The target is a TubC N-terminal docking domain-containing protein from a Chloroflexota bacterium, and the sequence used here may be just one domain of it. The site is a short strand and a neighboring helix, where hydrophobic side chains sit among several arginines.

Target sequence: MSILDELRRRGITVTATEGGRLRLPATTPPATVASIRESRDALLDALQDEAEDAIVSWPRAYQRWLVRTIGFALSEGFSKRESFWMSYRDIQAALEADRARVIAEAAEDGTLRAALDSGFVTLEQVAAGGAA

The binder is a nanobody (VHH), which starts as: EVQLVESGGGTVQPGGSLRLSCEVSGTTGRIDSMGWDRQAPGKQRELVATINSVGTTKYADSVKGRFAISRDKDKNTVYLEMNNLKPEDTAVYYCDVEMELDGGPILLSSWGQGTQVTVSS

Predicted structure:
């Protein structure tokens, strides 16, 4: 069980900022903040591993777009962590927006099955984002 | 403990104006940014506006030109001036704050209880 899993079971939400810092609730107990600080690099690595696992399921065009955006950020002098998180956030948001738009249009047009058959959206995404 | 108290919400007709305030107390570090999110019934929570420690602002596209965020650093208070309000602006508005702990790699975030804004014709 990872330290990230343990924190989540305690209800402590930990995320990475686009600047490669950890963000956590202000209600986090001081002793837990100290422990998180000592494990900072491991937590950031775990968060990035989790994001990279999610990226594997992205459409190939978005994966390529992400790689190019990371490369640009690196060439501008951003660190590896900064370059990853800035780019991941932007491309993930674009993909989520594009999927939401496709679901909404397909729901209005009565073509949700065709959208699912395309492979661009999943049944879980349709249920979570488009049913209302 | 960090406490955020929102005020200034209410009911207004389309085209009207409201000014939200949020007073932050009990901070444990330097405030890095303050802002406002909103959530309408049945919709996802949406960032509305942020202002950082040097006064740089950012707005959601849906509110640009109509809303203005500002802060009073002496009082740790953030304001949202909302003009030309539309029915789609109806939501609970949440104040948020991010604090930098000892200039280090960790940001602490907190949100208020929210204040209701209703725009109805």
């Amino acid at each position: 069980m990872s330290i990230l899993d343990e924190l989540r079971r305690r209800g402590i939400t930990v995320t990475a900022t686009e600047g490669g810092r950890l963000r956590l609730p202000a209600t986090t107990p001081p002793a837990t903040v100290a422990s998180i600080r000592e494990s900072r690099d491991a937590l950031l690595d775990a968060l990035q591993d989790e994001a990279e696992d999610a990226i594997v399921s992205w459409p190939r065009a978005y994966q390529r777009w992400l790689v190019r955006t990371i490369g640009f950020a690196l060439s501008e002098g951003f660190s590896k962590r900064e370059s990853f998180w800035m780019s991941y956030r932007d491309i993930q948001a674009a993909l989520e927006a594009d999927r939401a738009r496709v679901i909404a249009e397909a729901a209005e047009d009565g073509t949700l099955r065709a959208a699912l058959d395309s492979g661009f959206v999943t049944l879980e995404q349709v249920a979570a984002g488009g049913a209302a | 403990e960090v406490q955020l108290v929102e005020s200034g919400g209410g009911t207004v007709q389309p085209g009207g104006s409201l000014r939200l305030s949020c007073e932050v107390s009990g901070t444990t570090g330097r405030i890095d940014s303050m802002g406002w999110d909103r959530q309408a019934p049945g919709k996802q929570r949406e960032l509305v506006a942020t202002i950082n420690s040097v006064g740089t602002t950012k707005y959601a596209d849906s509110v640009k030109g109509r809303f203005a965020i500002s802060r009073d650093k002496d009082k740790n208070t953030v304001y949202l001036e909302m003009n030309n309000l539309k029915p789609e602006d109806t939501a609970v508005y949440y104040c948020d704050v991010e604090m930098e702990l000892d200039g280090g790699p960790i940001l602490l975030s907190s949100w208020g209880q929210g204040t209701q804004v209703t725009v109805s014709s």

All the structures and effects on binding described here come from a structure prediction model, and none from an experiment. Residues are numbered sequentially along each chain, without an antibody numbering scheme.

In the starting model, the binder's CDR3 runs alongside the target strand, with Pro105, Leu107 and Ser109 making backbone hydrogen bonds to the stretch from target Leu22 to Ala26. Between them, binder Ile106 and Leu108 rest against target Leu24. Three binder acids add salt bridges: Asp32 and Glu100 to target Arg21, and Glu98 to target Arg23. Each variant is built on the running best and compared with it.

The first variant has tyrosine in place of Leu101 and threonine in place of Ile106, both in CDR3, and is a poorer predicted binder than the start. Leu101 only grazes target Val33 and Arg37, whereas Ile106 lies against Leu24 and Arg37. The variant cannot be placed on the target with confidence. A polar threonine in a hydrophobic contact is a plausible cause, but the tyrosine may contribute too.

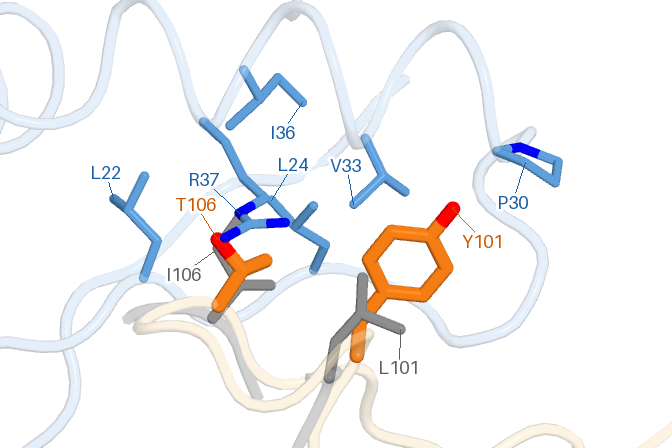
Threonine for Ile106 and tyrosine for Leu101 near target Leu24, Val33 and Arg37, with old side chains gray, new ones orange and target residues blue. Each close-up shows one of several predicted models, with close polar atoms joined by dashes; the text follows the consensus of the predictions, so the two can differ.

Phenylalanine in place of Ile106, on its own, is strongly disfavored by the calculation. No reliable pose emerges, although the side chain is still hydrophobic. The space by target Leu24 and Arg37 may not accommodate a broad, rigid ring.

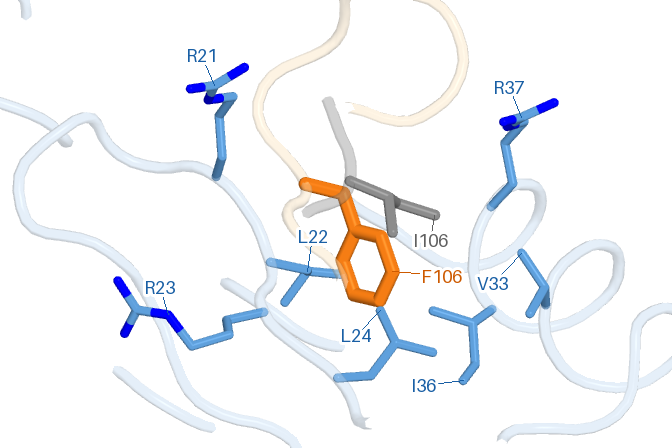
Phenylalanine for Ile106, laid onto the earlier design's pose, among target Leu22, Leu24, Ile36 and Arg37.

With valine in place of Ile106, the nanobody is a poorer predicted binder, so the start remains the running best. Valine keeps the branching of isoleucine and lacks just one carbon, yet the docking becomes uncertain. Taken with phenylalanine and threonine, this suggests that the contact depends on size and shape as well as hydrophobicity.

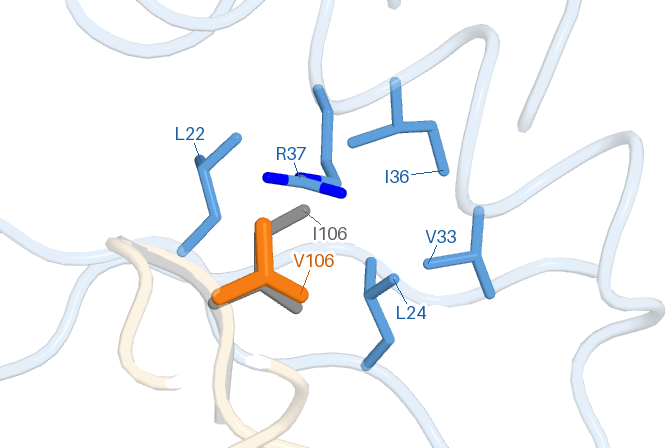
Valine for Ile106, with target Leu22, Leu24, Val33, Ile36 and Arg37.

Valine in place of Leu101 together with arginine in place of Pro105 is favored by the calculation, and both mutations are carried forward. Val101 makes no lasting contact. Arg105 lies against target Arg40 as the proline did, despite the like charges, but lacks its backbone bond to Leu22. Elsewhere, binder Asp102 now meets target Arg37, the Gly104 backbone bonds to target Arg21, and Ser109 adds a bond to the backbone of target Leu24. The gain may come from the loop settling differently, though neither mutation can be credited alone.

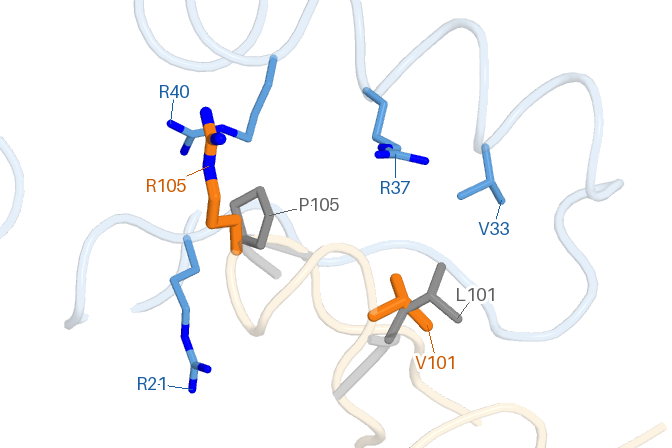
Arginine for Pro105 and valine for Leu101, with target Arg21, Val33, Arg37 and Arg40.

Glutamine in place of Glu100, paired with tryptophan in place of Leu107, gives a much poorer predicted binder. Both original residues engage target Arg21, the glutamate through charge and the leucine through packing, and Leu107 also pairs with the target backbone. The variant has no trustworthy pose, so the lost charge, the bulky indole or both could be responsible.

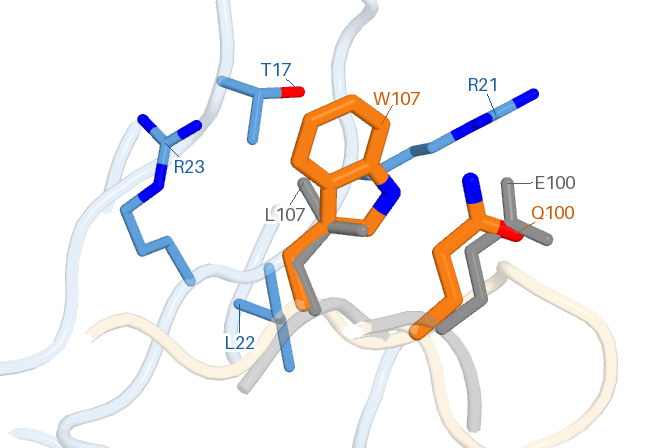
Tryptophan for Leu107 and glutamine for Glu100, beside target Thr17, Arg21, Leu22 and Arg23.

Putting valine in place of Leu108 is strongly disfavored by the calculation. This CDR3 leucine covers target Leu24 and Ala26, and without it the model finds no convincing complex. Valine is shorter and branches next to the backbone, so it probably cannot reach the same surface.

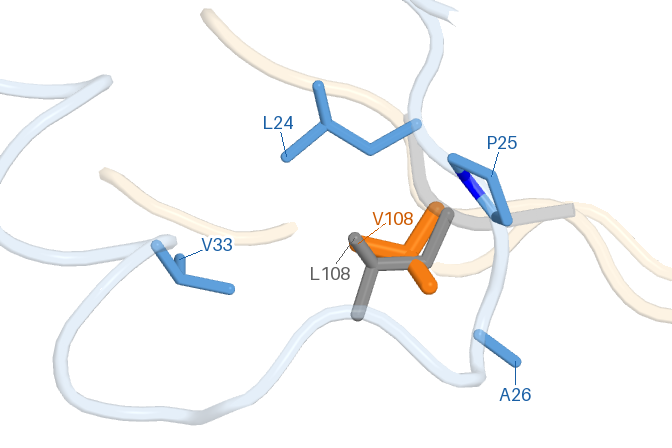
Valine for Leu108, facing target Leu24, Pro25, Ala26 and Val33.

A variant with glycine in place of Arg105 and arginine in place of Ser109 is neither favored nor disfavored by the calculation, and is not kept. Gly105 gives up the contact with target Arg40 and regains the backbone bond to Leu22. Arg109 keeps the backbone pairing and the packing against target Arg23, now with like charges close together, but loses the serine's extra bond to Leu24. Binder Ile106 gains a contact with target Ile36, while Gly104 loses its bond to target Arg21. These changes may simply cancel.

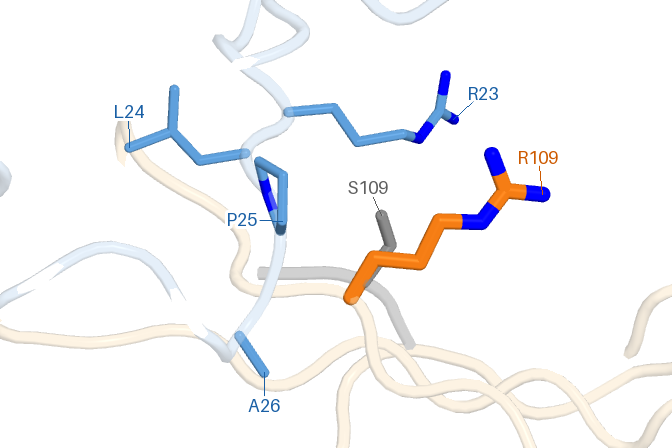
Arginine for Ser109, alongside target Arg23, Leu24, Pro25 and Ala26.

Lysine in place of Arg105 with tyrosine in place of Leu108 makes a far poorer predicted binder, whose position on the target is unresolved. Lysine preserves the charge next to target Arg40, while tyrosine brings a large ring and a hydroxyl to the position facing Leu24 and Ala26. Given the earlier valine result, position 108 is the likelier cause, although this pair does not isolate it.

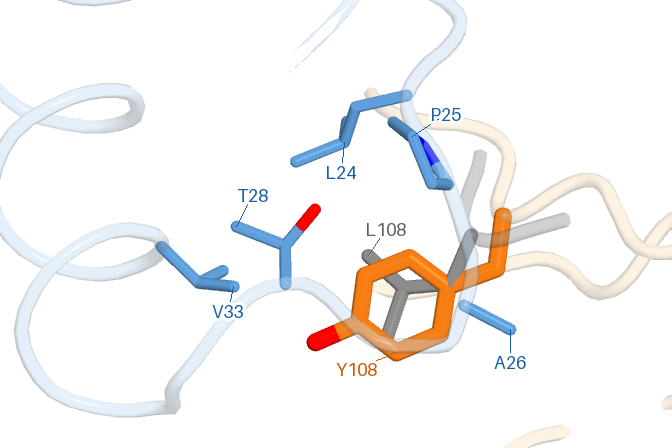
Tyrosine for Leu108, near target Leu24, Ala26, Thr28 and Val33.

Threonine in place of Asn52 in CDR2, combined with arginine in place of Ser109, yields a better predicted binder and becomes the running best. Neither residue at position 52 holds a contact with the target. Arg109 again lies against target Arg23 and keeps the backbone bonds to Leu24 and Ala26. Arginines can stack despite their charge, which may make this tolerable, but the contacts do not explain the gain. Arg109 brought no net benefit alongside Gly105, so its own share is unclear.

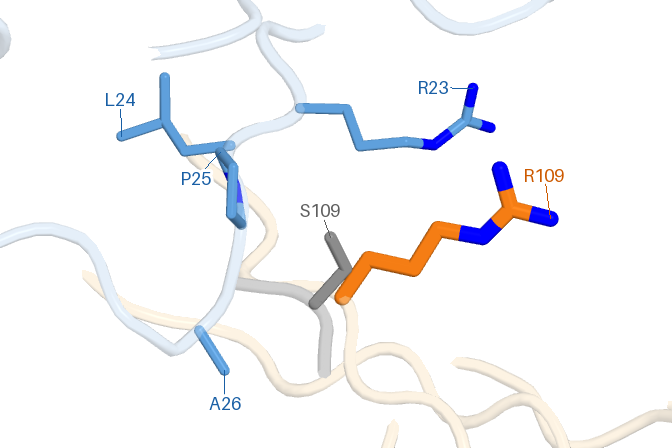
Arginine for Ser109, with the target segment from Arg23 to Ala26.

Aspartate in place of Gly104 is disfavored by the calculation. The new CDR3 side chain does form a salt bridge with target Arg37, but the glycine's backbone bond to Arg21 disappears and binder Asp102 loses its own packing against Arg37. Binder Arg105 also shifts its packing from target Arg40 to Arg21. The new ion pair seems to cost more in rearrangement than it returns.

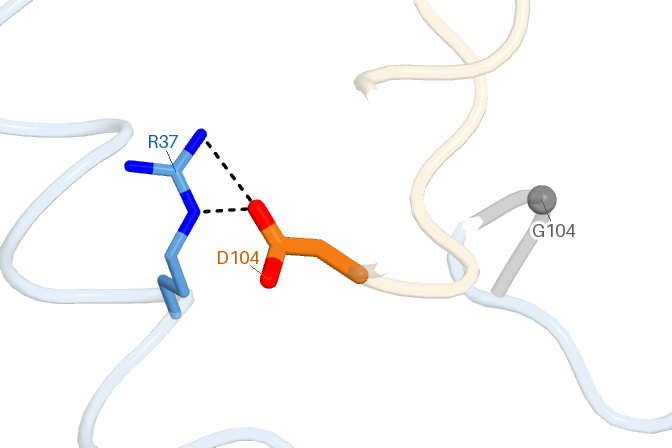
Aspartate for Gly104 beside target Arg37, with the old binder laid onto the new pose.

When arginine in place of Gly104 is combined with aspartate in place of Leu108, the result is a much poorer predicted binder, with no dependable pose. A carboxylate is ill suited to the nonpolar surface of target Leu24 and Ala26. The arginine, meanwhile, replaces a flexible residue near target Arg21 with a bulky cation, so either mutation could do harm.

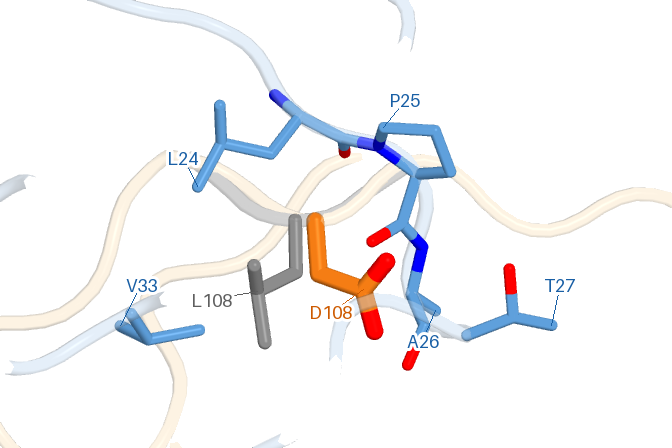
Aspartate for Leu108, laid onto the earlier design's pose, near target Leu24, Pro25, Ala26 and Val33.

Alanine in place of Asp32 in CDR1, along with glutamine in place of Glu100, is heavily disfavored by the calculation. This removes both acids that pair with target Arg21, and the model no longer settles on a binding mode. That arginine appears to need at least one acidic partner, though both variants containing Gln100 fare badly, so the glutamine itself may matter.

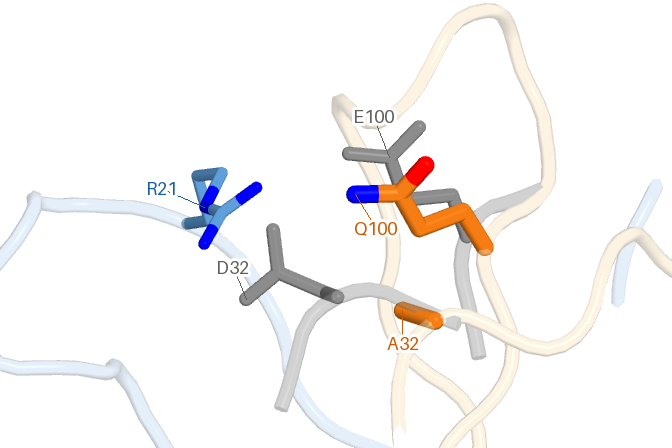
Glutamine for Glu100 and alanine for Asp32, around target Arg21.

Leucine in place of Gly29, also in CDR1, is favored by the calculation and joins the running best. Neither residue has a stable contact with the target, and the only change in contacts is that binder Glu100 loses its salt bridge to target Arg21. That does not account for the gain, which could reflect a change in loop conformation. It does suggest that this bridge is dispensable while Asp32 keeps its own.

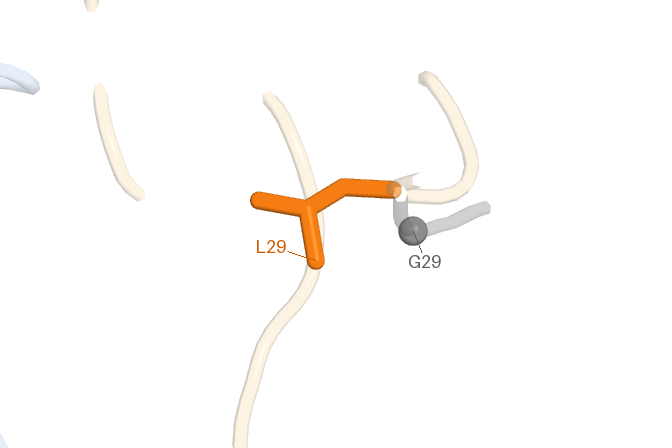
Leucine for Gly29, with no target residue near enough to be drawn.

With arginine in place of Lys58 in CDR2, the nanobody is about as good a predicted binder as before, and the lysine stays. In the running best, Lys58 forms a salt bridge with target Glu18. Arginine keeps that bridge but also comes close to the like charge of target Arg89, so either cation seems to serve.

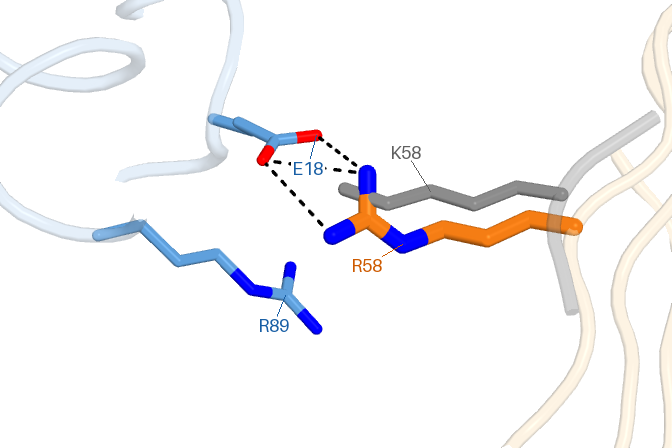
Arginine for Lys58, with target Glu18 and Arg89.

Glutamine in place of Glu98 plus valine in place of Gly104, both in CDR3, produces a poorer predicted binder. Gln98 still lies against target Arg23, but a neutral hydrogen bond replaces the salt bridge. Val104 lacks the glycine's bond to target Arg21, and binder Lys58 loses its bridge to target Glu18. A new contact between binder Leu107 and target Arg23 apparently does not compensate, and the two mutations' effects cannot be separated.

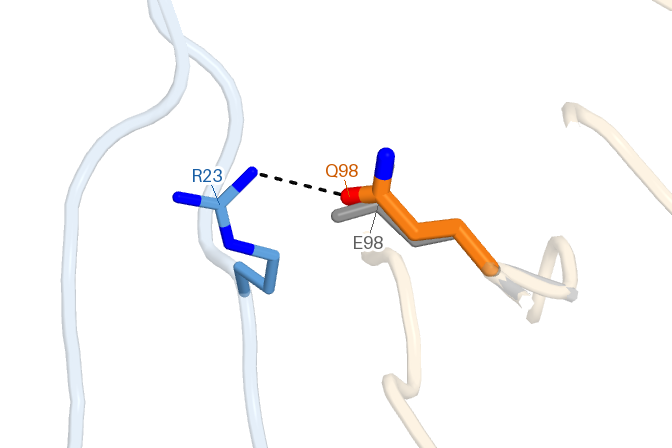
Glutamine for Glu98, next to target Arg23.

The best design overall carries Leu29, Thr52, Val101, Arg105 and Arg109. It is a far better predicted binder than the start, although confidence in its modelled interface is only moderate.

Final sequence: EVQLVESGGGTVQPGGSLRLSCEVSGTTLRIDSMGWDRQAPGKQRELVATITSVGTTKYADSVKGRFAISRDKDKNTVYLEMNNLKPEDTAVYYCDVEMEVDGGRILLRSWGQGTQVTVSS

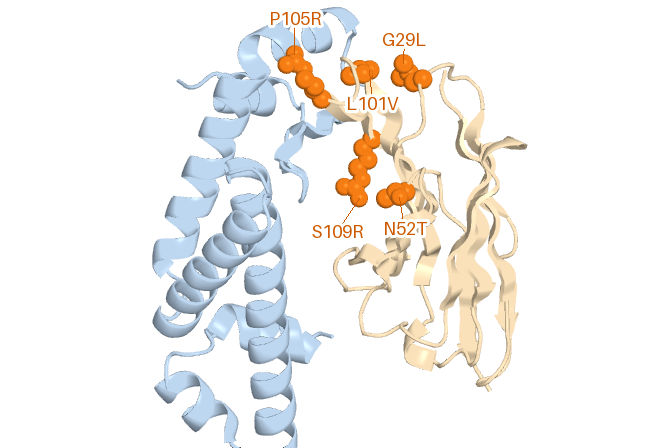
The final complex, with the target pale blue, the binder pale orange and the side chains that differ from the start as orange spheres.

For this target, the predictions favor a CDR3 that pairs its backbone, at positions 107 and 109, with target Leu22, Leu24 and Ala26. Along that stretch they favor aliphatic side chains of a particular size: isoleucine at 106 and leucine at 108 against target Leu24, with leucine retained at 107. Around this core, the preferred design matches charges, with binder Asp32, Glu98 and Asp102 facing target Arg21, Arg23 and Arg37, and a cation at 58 facing target Glu18. Glycine is preferred at 104. Arginines at 105 and 109 are accepted even beside target arginines, and leucine at 29 helps without a direct contact.

The changes to avoid, according to the predictions, are shorter, aromatic or polar residues at 106 and 108, and a side chain at 104, even one that gains a salt bridge. Neutralizing the acids near target Arg21 and Arg23, or enlarging binder Leu107, also looks unfavorable, though that evidence comes only from paired mutations.